# Mutating a nanobody against a DUF493 domain-containing protein

The target is a DUF493 domain-containing protein from Cytophagales.

Target sequence: MSDNFEAFKKKLDDQHDWPTDYLFKFIVPKSRETEVCDFLPKQKIKIKESKKGNYVSVSAMIEMNSSEEVMGIYEKAHKIEGLIAL

Starting nanobody, numbered sequentially along the chain: EVQLVESGGGLVQPGGSLRLSCAASGRQLSNYNLGWFRQAPGQEREFVALINWSNGKDDYSDSAKGRFTISRDNAKNTVYLQMNSLKPEDTGVYFCAAVDEELKWAFYWGQGTQVTVSS

Predicted starting complex, target first:
Amino acid sequence: MSDNFEAFKKKLDDQHDWPTDYLFKFIVPKSRETEVCDFLPKQKIKIKESKKGNYVSVSAMIEMNSSEEVMGIYEKAHKIEGLIAL
Amino acid sequence: EVQLVESGGGLVQPGGSLRLSCAASGRQLSNYNLGWFRQAPGQEREFVALINWSNGKDDYSDSAKGRFTISRDNAKNTVYLQMNSLKPEDTGVYFCAAVDEELKWAFYWGQGTQVTVSS
Repeated sequence: MSDNFEAFKKKLDDQHDWPTDYLFKFIVPKSRETEVCDFLPKQKIKIKESKKGNYVSVSAMIEMNSSEEVMGIYEKAHKIEGLIAL
Repeated sequence: EVQLVESGGGLVQPGGSLRLSCAASGRQLSNYNLGWFRQAPGQEREFVALINWSNGKDDYSDSAKGRFTISRDNAKNTVYLQMNSLKPEDTGVYFCAAVDEELKWAFYWGQGTQVTVSS
């Protein structure tokens, strides 16, 4: 576990009063954007494509109950090769 | 704590070149891919290029391949983006970012530098 995991968790707790709506934003390889549905509700996902890009922007506004819950989403997201969380 | 400061943006004619710099300060840069994202007015921030700080492995968006080159100078804690054959479509604010290798999260961002490609 990187030092940034704990720093990120502390930053989340400092900046948010749980529960709250949290905006997830991901840059995802074009062939893999549907994998985000494995851990975020499909009806809350917005996808923006570029004409010539090999990546798409995926966003979702989700109510989160804790920083641990947010971190859990990021842990699942990082398993998608090439994904970048914004 | 990583701080990123971009420079090198400006106005250039189509077909021209610019070199962007991103000065990084902080510890544990070896935990990051550093790179560039851009945002045109009214558009989402889009990926341009990344470079692994430790091993120098790079990756490019399709729109950047063949025209842009990312590089790093570990001694100066600086990442560069050489942009050649610039097109009006490349216009936007270019942000430097530090993306955590493990979390795949763009954990730190610079303030951005404006690039305008116009005749």

All structures and outcomes here are computed, so every statement about binding rests on a prediction and none on a measurement.

## 1. Tyr32Ser

Tyr32, in the nanobody's CDR1, hydrogen-bonds to target Asn4. With serine in its place, predicted binding is about the same, and the starting design remains the baseline. Ser32 makes no lasting contact, while nanobody Phe37 gains packing on target Ile27. The tyrosine's hydrogen bond appears dispensable.

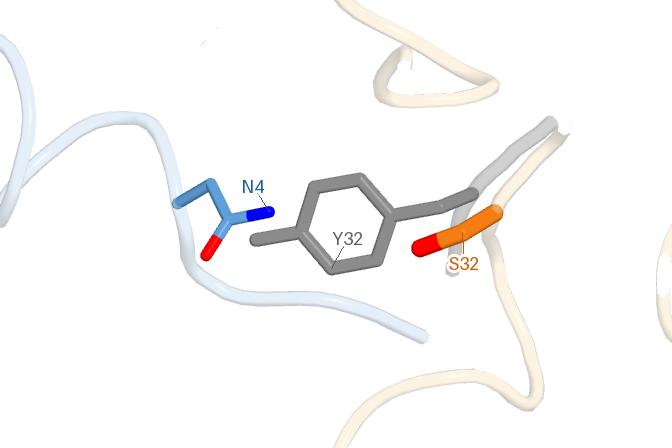
Tyr32Ser beside target Asn4, with the old side chain in gray, the new one in orange and target residues in blue. Each close-up shows one of several predicted models, with close polar atoms joined by dashes; the description keeps to bonds found in a majority of the models.

## 2. Ala106Lys

Ala106 in CDR3 pairs its backbone with that of target Ala85 through hydrogen bonding. Lysine makes predicted binding weaker and is discarded. The candidate has no reliable docked position, possibly because a long, charged side chain is hard to accommodate where the two backbones meet.

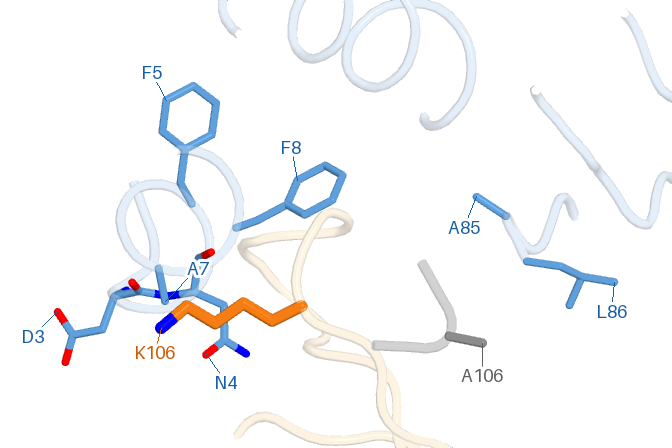
Ala106Lys laid onto the baseline's pose, near target Phe8, Ala85 and Leu86.

## 3. Trp105Arg

This mutation replaces a CDR3 tryptophan that rests against target Phe8, Tyr74 and Ala85. The modelled interface improves, and the candidate becomes the baseline.

Arg105 keeps those contacts, reaches target Leu86 and hydrogen-bonds to Tyr74. Elsewhere, nanobody Phe37 gains target Ile27, while nanobody Phe107 leaves target Asn4. Arginine probably suits the site because its aliphatic stem supplies packing while its tip serves a polar partner.

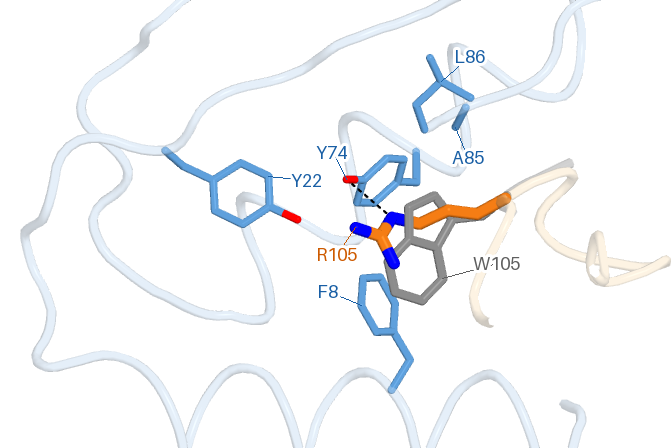
Trp105Arg among target Phe8, Tyr22, Tyr74, Ala85 and Leu86.

## 4. Asn31Gly

Asn31 in CDR1 has no persistent contact with the target. Glycine leaves the modelled interface roughly as good as before and is not retained.

Gly31 makes no contact either. Nanobody Arg27 gains a hydrogen bond to target Asn4 and nanobody Glu89 meets target Lys52, while nanobody Glu102 loses its bond to target Ser2. These peripheral changes seem to balance out.

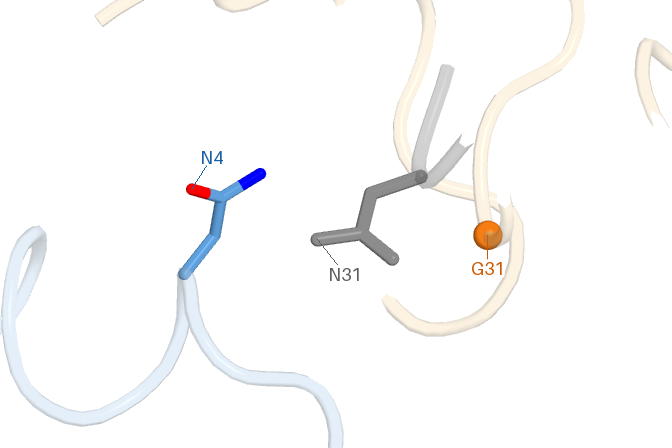
Asn31Gly, shown with target Asn4.

## 5. Phe107Leu

Phe107 in CDR3 packs against target Phe8. When leucine takes over, the modelled interface deteriorates, so the phenylalanine stays. Leu107 has no stable hold on the target, and nanobody Phe37 loses target Ile27. A smaller aliphatic group apparently cannot replace the contact between the aromatic rings.

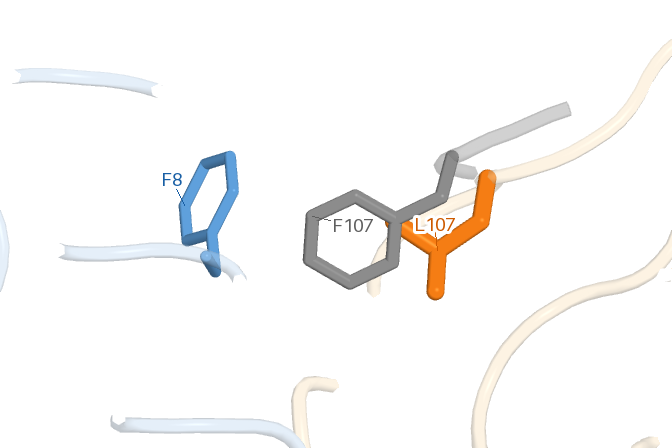
Phe107Leu next to target Phe8.

## 6. Phe107Ile

Isoleucine now replaces the same nanobody ring that lies against target Phe8. Predicted binding is weaker, and the baseline stands. As with leucine, the contact with Phe8 disappears, along with that between nanobody Phe37 and target Ile27. Hydrophobicity alone seems insufficient here, whichever way the side chain branches.

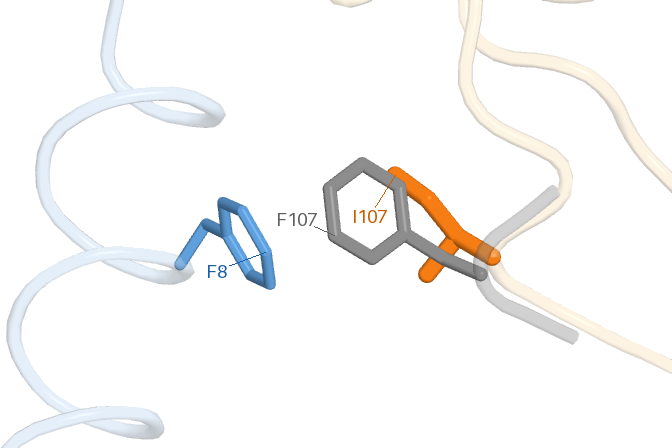
Phe107Ile next to target Phe8.

## 7. Leu50Ile

Leu50 in CDR2 leans on target Ile84. Exchanging it for its isomer makes little difference to predicted binding, and leucine is kept. Ile50 only grazes Ile84, which suggests that close packing from this position contributes little.

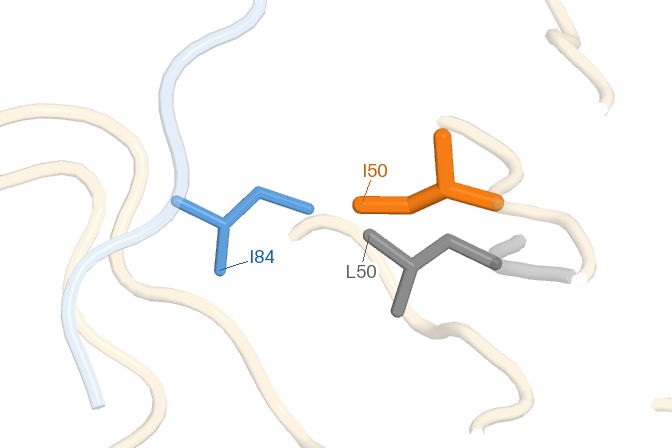
Leu50Ile beside target Ile84.

## 8. Val99Asn/Phe107Tyr

Both mutations lie in CDR3, where Val99 packs on target Ile84 and Phe107 on target Phe8. The modelled interface deteriorates sharply, and neither is carried forward.

No dependable binding geometry emerges. Each mutation brings a polar group to a nonpolar contact, where shedding water may be costly, but their effects cannot be separated.

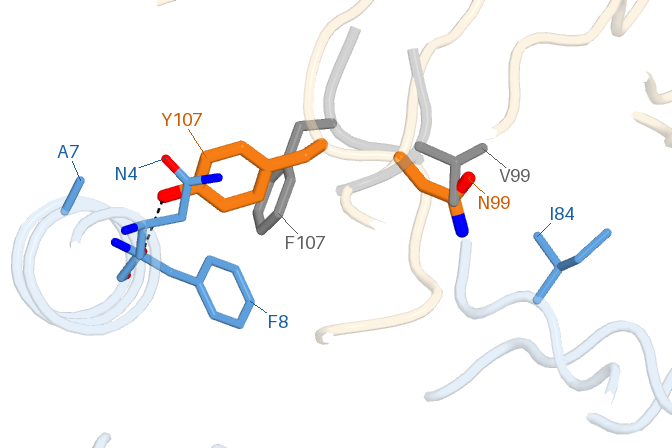
Val99Asn/Phe107Tyr with target Asn4, Ala7, Phe8 and Ile84.

## 9. Leu103Asp

Leu103 in CDR3 sits against target Phe5 and Met71. With aspartate, predicted binding is much weaker, and the mutation is rejected. The candidate finds no convincing pose. A short carboxylate probably pays heavily for approaching these hydrophobic side chains and offers little packing in return.

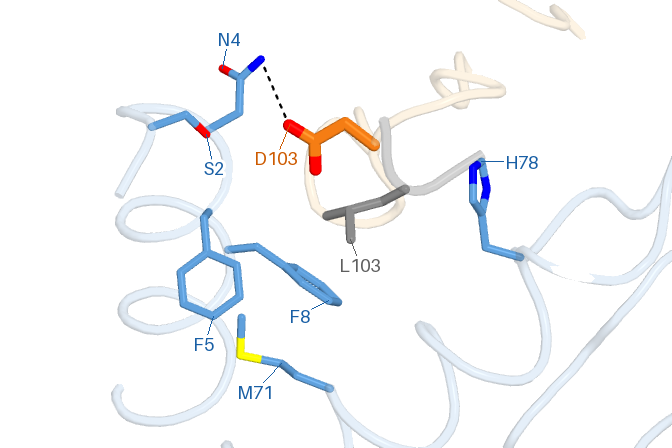
Leu103Asp near target Phe5, Phe8, Met71 and His78.

## 10. Lys104Ser

Lys104 in CDR3 lies against target His78 and hydrogen-bonds, backbone to backbone, with target Ala85. Serine gives stronger predicted binding and joins Arg105 in the baseline.

Ser104 preserves the backbone pairing and hydrogen-bonds to His78. Nanobody Leu103 now packs on target Tyr74 and Glu75, and nanobody Glu89 forms a salt bridge with target Lys52, although nanobody Asp100 leaves target Asn4. The small hydroxyl side chain may let the loop settle more snugly against the target's helix.

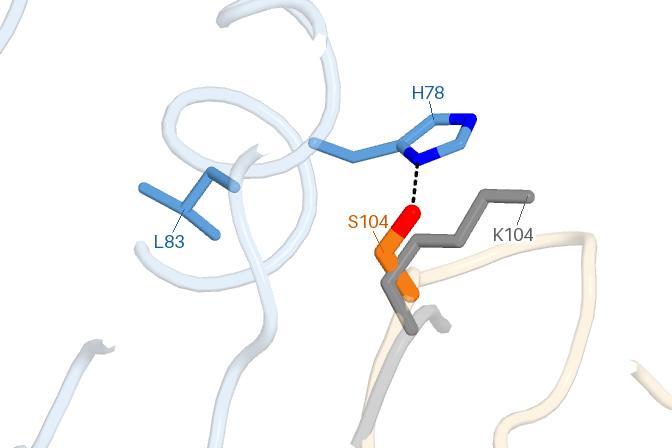
Lys104Ser with target His78 and Leu83.

## 11. Leu103Tyr

In this baseline, nanobody Leu103 touches target Phe5, Tyr74 and Glu75. Substituting tyrosine causes the modelled interface to deteriorate, so leucine remains.

Tyr103 keeps Tyr74 and Glu75 but trades Phe5 for target Phe8, and the salt bridge from nanobody Glu89 to target Lys52 is lost. The larger, flat ring probably fits this hydrophobic site less well than leucine.

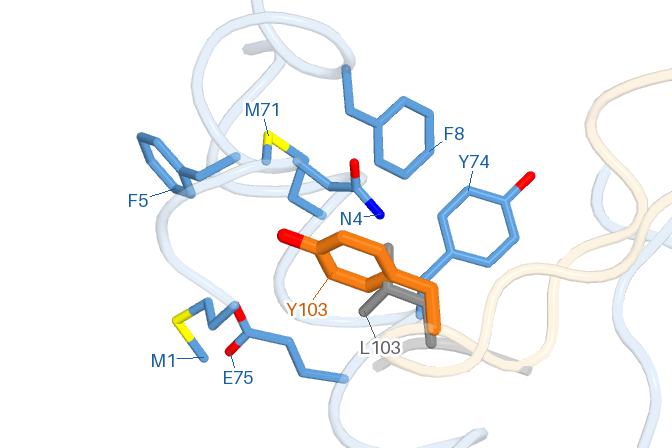
Leu103Tyr among target Phe5, Phe8, Met71, Tyr74 and Glu75.

## 12. Ser104Asp

Nanobody Ser104 hydrogen-bonds to target His78 and pairs with the backbone of target Ala85. Predicted binding is far weaker with aspartate, which is dropped. The complex can no longer be placed with confidence. Although aspartate can pair with histidine, this spot may be too confined for a charged group.

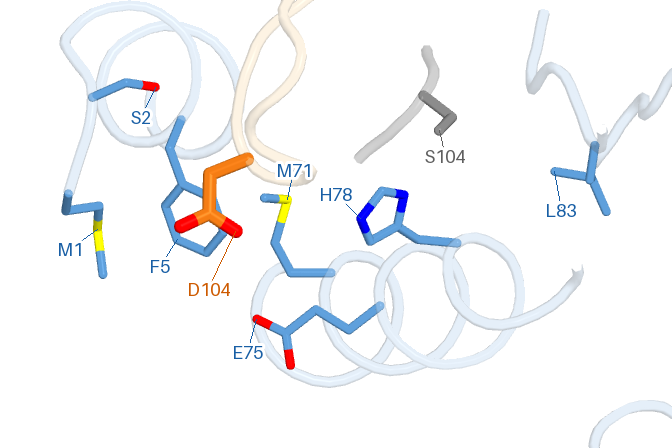
Ser104Asp laid onto the baseline's pose, near target Glu75, His78 and Leu83.

## 13. Leu103Glu

Glutamate replaces the nanobody leucine that contacts target Phe5, Tyr74 and Glu75. The modelled interface deteriorates severely, and the baseline is unchanged.

The nanobody shifts on the target, and Glu103 retains only Phe5. Nanobody Ser104 loses its hydrogen bond to target His78, nanobody Glu102 its bond to target Ser2, and nanobody Phe37 its packing on target Ile27. As with aspartate, a negative charge seems ill suited to a hydrophobic site bordered by Glu75.

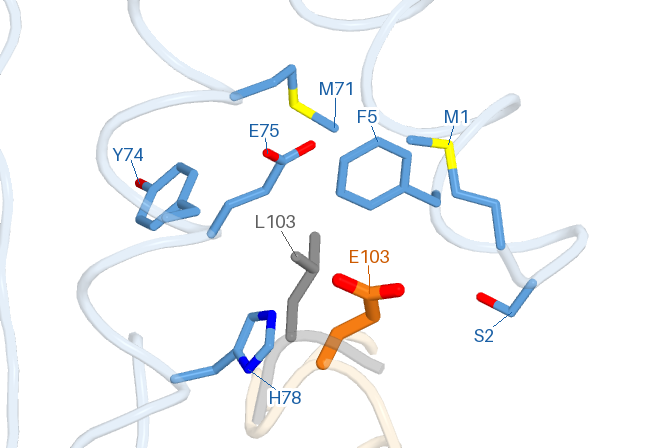
Leu103Glu with target Phe5, Met71, Tyr74, Glu75 and His78.

## 14. Glu102Gly

Glu102 in CDR3 hydrogen-bonds to target Ser2 and, through its backbone, to target His78. Removing the side chain leaves predicted binding essentially unchanged, and the candidate is set aside.

Gly102 keeps the backbone bond. The bond to Ser2 goes, as does the salt bridge between nanobody Glu89 and target Lys52, so neither seems to carry much weight.

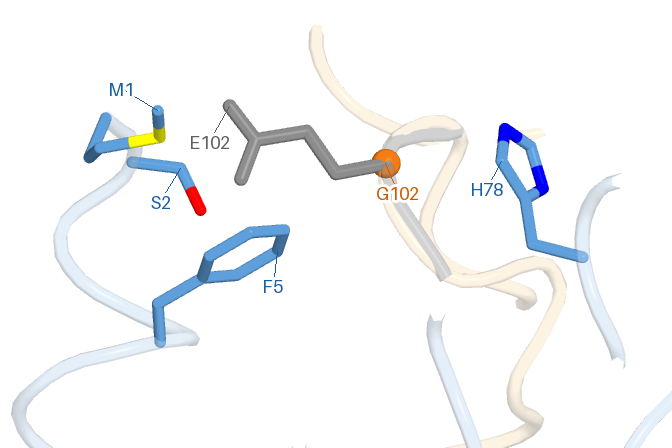
Glu102Gly near target Met1, Ser2, Phe5 and His78.

## 15. Tyr108Arg

Tyr108 in CDR3 makes no regular contact with the target in this baseline. Arginine makes predicted binding weaker and is not adopted.

Arg108 finds no partner, but nanobody Arg105 loses its hydrogen bond to target Tyr74 and nanobody Phe107 comes off target Phe8. The tyrosine may therefore help hold the loop in shape.

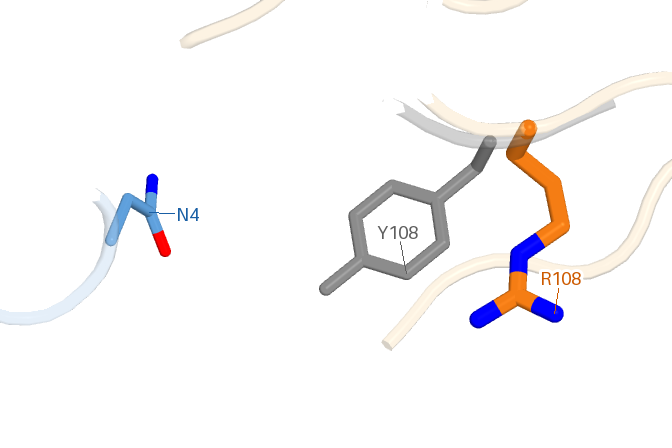
Tyr108Arg, shown with target Asn4.

## 16. Ala106Val

Valine replaces nanobody Ala106, whose backbone pairs with target Ala85. The modelled interface improves, and Val106 enters the baseline.

The pairing persists. Target Leu86 gains packing from nanobody Phe37 and a hydrogen bond to its backbone from nanobody Arg105, while nanobody Phe107 regains target Asn4. Nanobody Glu44, Asp62 and Glu89 give up contacts with target Ser57, Asn54 and Lys52, respectively. Compact and β-branched, valine favors an extended backbone and may steady the pairing without lysine's length or charge.

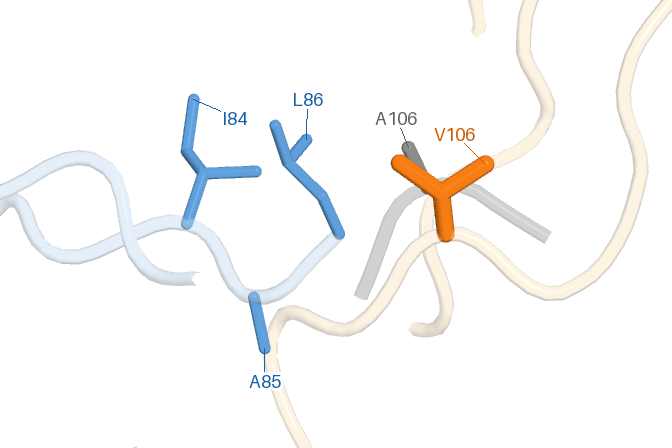
Ala106Val alongside target Ile84, Ala85 and Leu86.

## 17. Tyr32Phe/Glu102Arg

Nanobody Tyr32 packs on and hydrogen-bonds to target Asn4, while nanobody Glu102 now holds only its backbone bond to target His78. With both replaced, predicted binding is stronger, and the pair passes into the baseline.

Phe32 still packs on Asn4. Arg102 keeps the backbone bond, adds a salt bridge with target Asp3 and packs on target Phe5. Charge complementarity is a plausible explanation, but neither mutation is tested alone, so the credit stays with the pair.

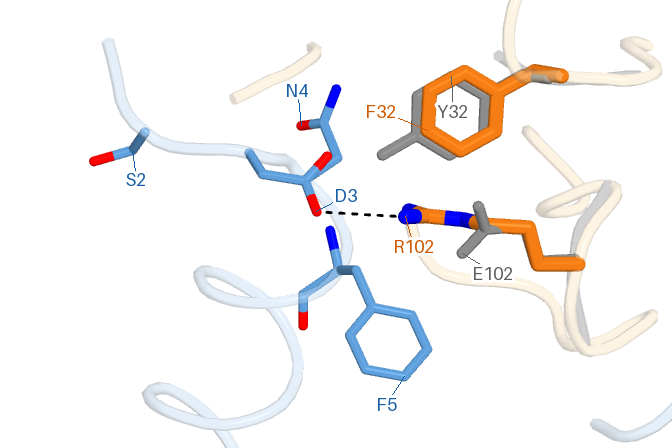
Tyr32Phe/Glu102Arg with target Ser2, Asp3, Asn4 and Phe5.

## 18. Phe107Ile

Isoleucine is tried in the updated baseline, where nanobody Phe107 packs on target Asn4 and Phe8 and makes a backbone hydrogen bond to target Lys11. The modelled interface deteriorates, and phenylalanine is retained.

Ile107 reaches Phe8 this time but loses Asn4 and Lys11, and nanobody Leu103 exchanges target Glu75 for Phe8. The broader ring again appears to cover this helix better.

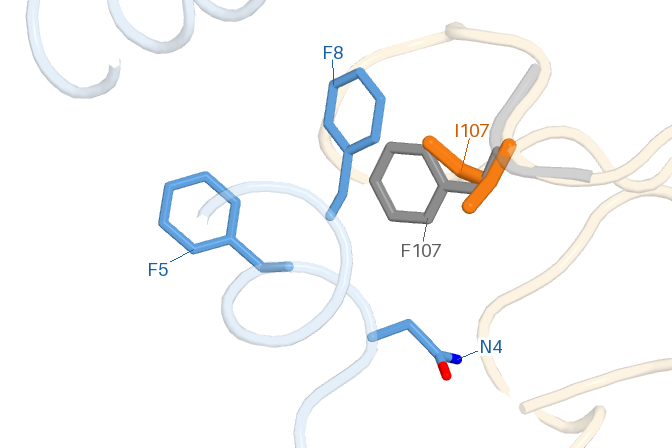
Phe107Ile near target Asn4, Phe5 and Phe8.

## 19. Ser104Asn/Phe107Tyr

Nanobody Ser104 bonds to target His78 and Ala85, and nanobody Phe107 contacts target Asn4, Phe8 and Lys11. Mutating both makes predicted binding much weaker, and the candidate is discarded.

Asn104 keeps the Ala85 pairing but bonds to the backbone of target Leu83 instead of to His78. Tyr107 keeps its packing but loses Lys11. Nanobody Arg105 also releases the backbone of target Leu86, while nanobody Glu44 regains target Ser57. Either enlarged side chain could be disturbing the loop.

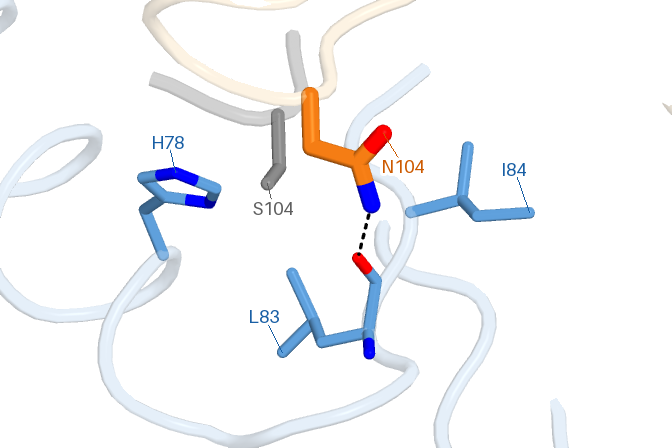
Ser104Asn with target His78, Leu83 and Ile84.

## The final design

Candidate 17 is the best overall, carrying Tyr32Phe/Glu102Arg/Lys104Ser/Trp105Arg/Ala106Val. Its interface is modelled with confidence, and its predicted binding is far stronger than that of the starting nanobody.

Final sequence: EVQLVESGGGLVQPGGSLRLSCAASGRQLSNFNLGWFRQAPGQEREFVALINWSNGKDDYSDSAKGRFTISRDNAKNTVYLQMNSLKPEDTGVYFCAAVDERLSRVFYWGQGTQVTVSS

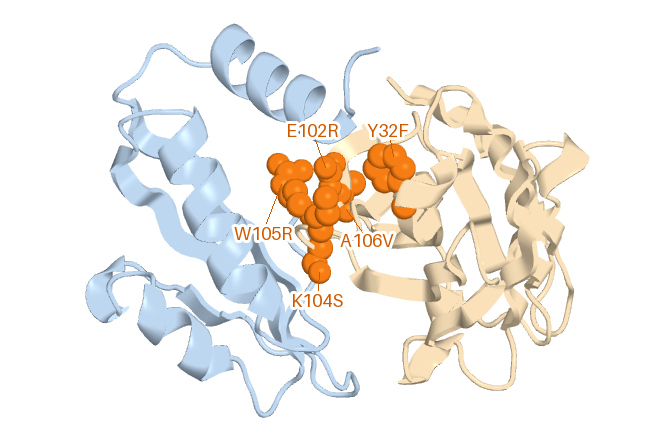
The final complex, with the target in pale blue, the nanobody in pale orange and the side chains that differ from the start as orange spheres.

## What the target asks of a binder

The predictions favor a CDR3 that pairs its backbone with target Ala85 through positions 104 and 106. Small, neutral serine suits 104, where it bonds to target His78, and compact valine suits 106. Between them, Arg105 combines packing on target Phe8 with hydrogen bonds to Tyr74 and Leu86. On either side, the models prefer leucine at 103, against target Phe5, Met71, Tyr74 and Glu75, and phenylalanine at 107, against target Phe8. Arg102, opposite target Asp3, is favored in combination with Phe32.

The framework contacts go untested but complete the modelled interface. Nanobody Phe37, Phe47 and Trp109 together cover target Ile27, Tyr55, Ile84 and Leu86, and nanobody Glu44 forms salt bridges with target Lys25 and Lys48.

The predictions argue most strongly against acidic residues at nanobody positions 103 and 104, and against both double mutations containing Tyr107. They also disfavor tyrosine at 103, lysine at 106, leucine or isoleucine at 107, and arginine at 108. Positions 31, 32, 50 and 102 tolerate the single mutations tried, with little change in predicted binding.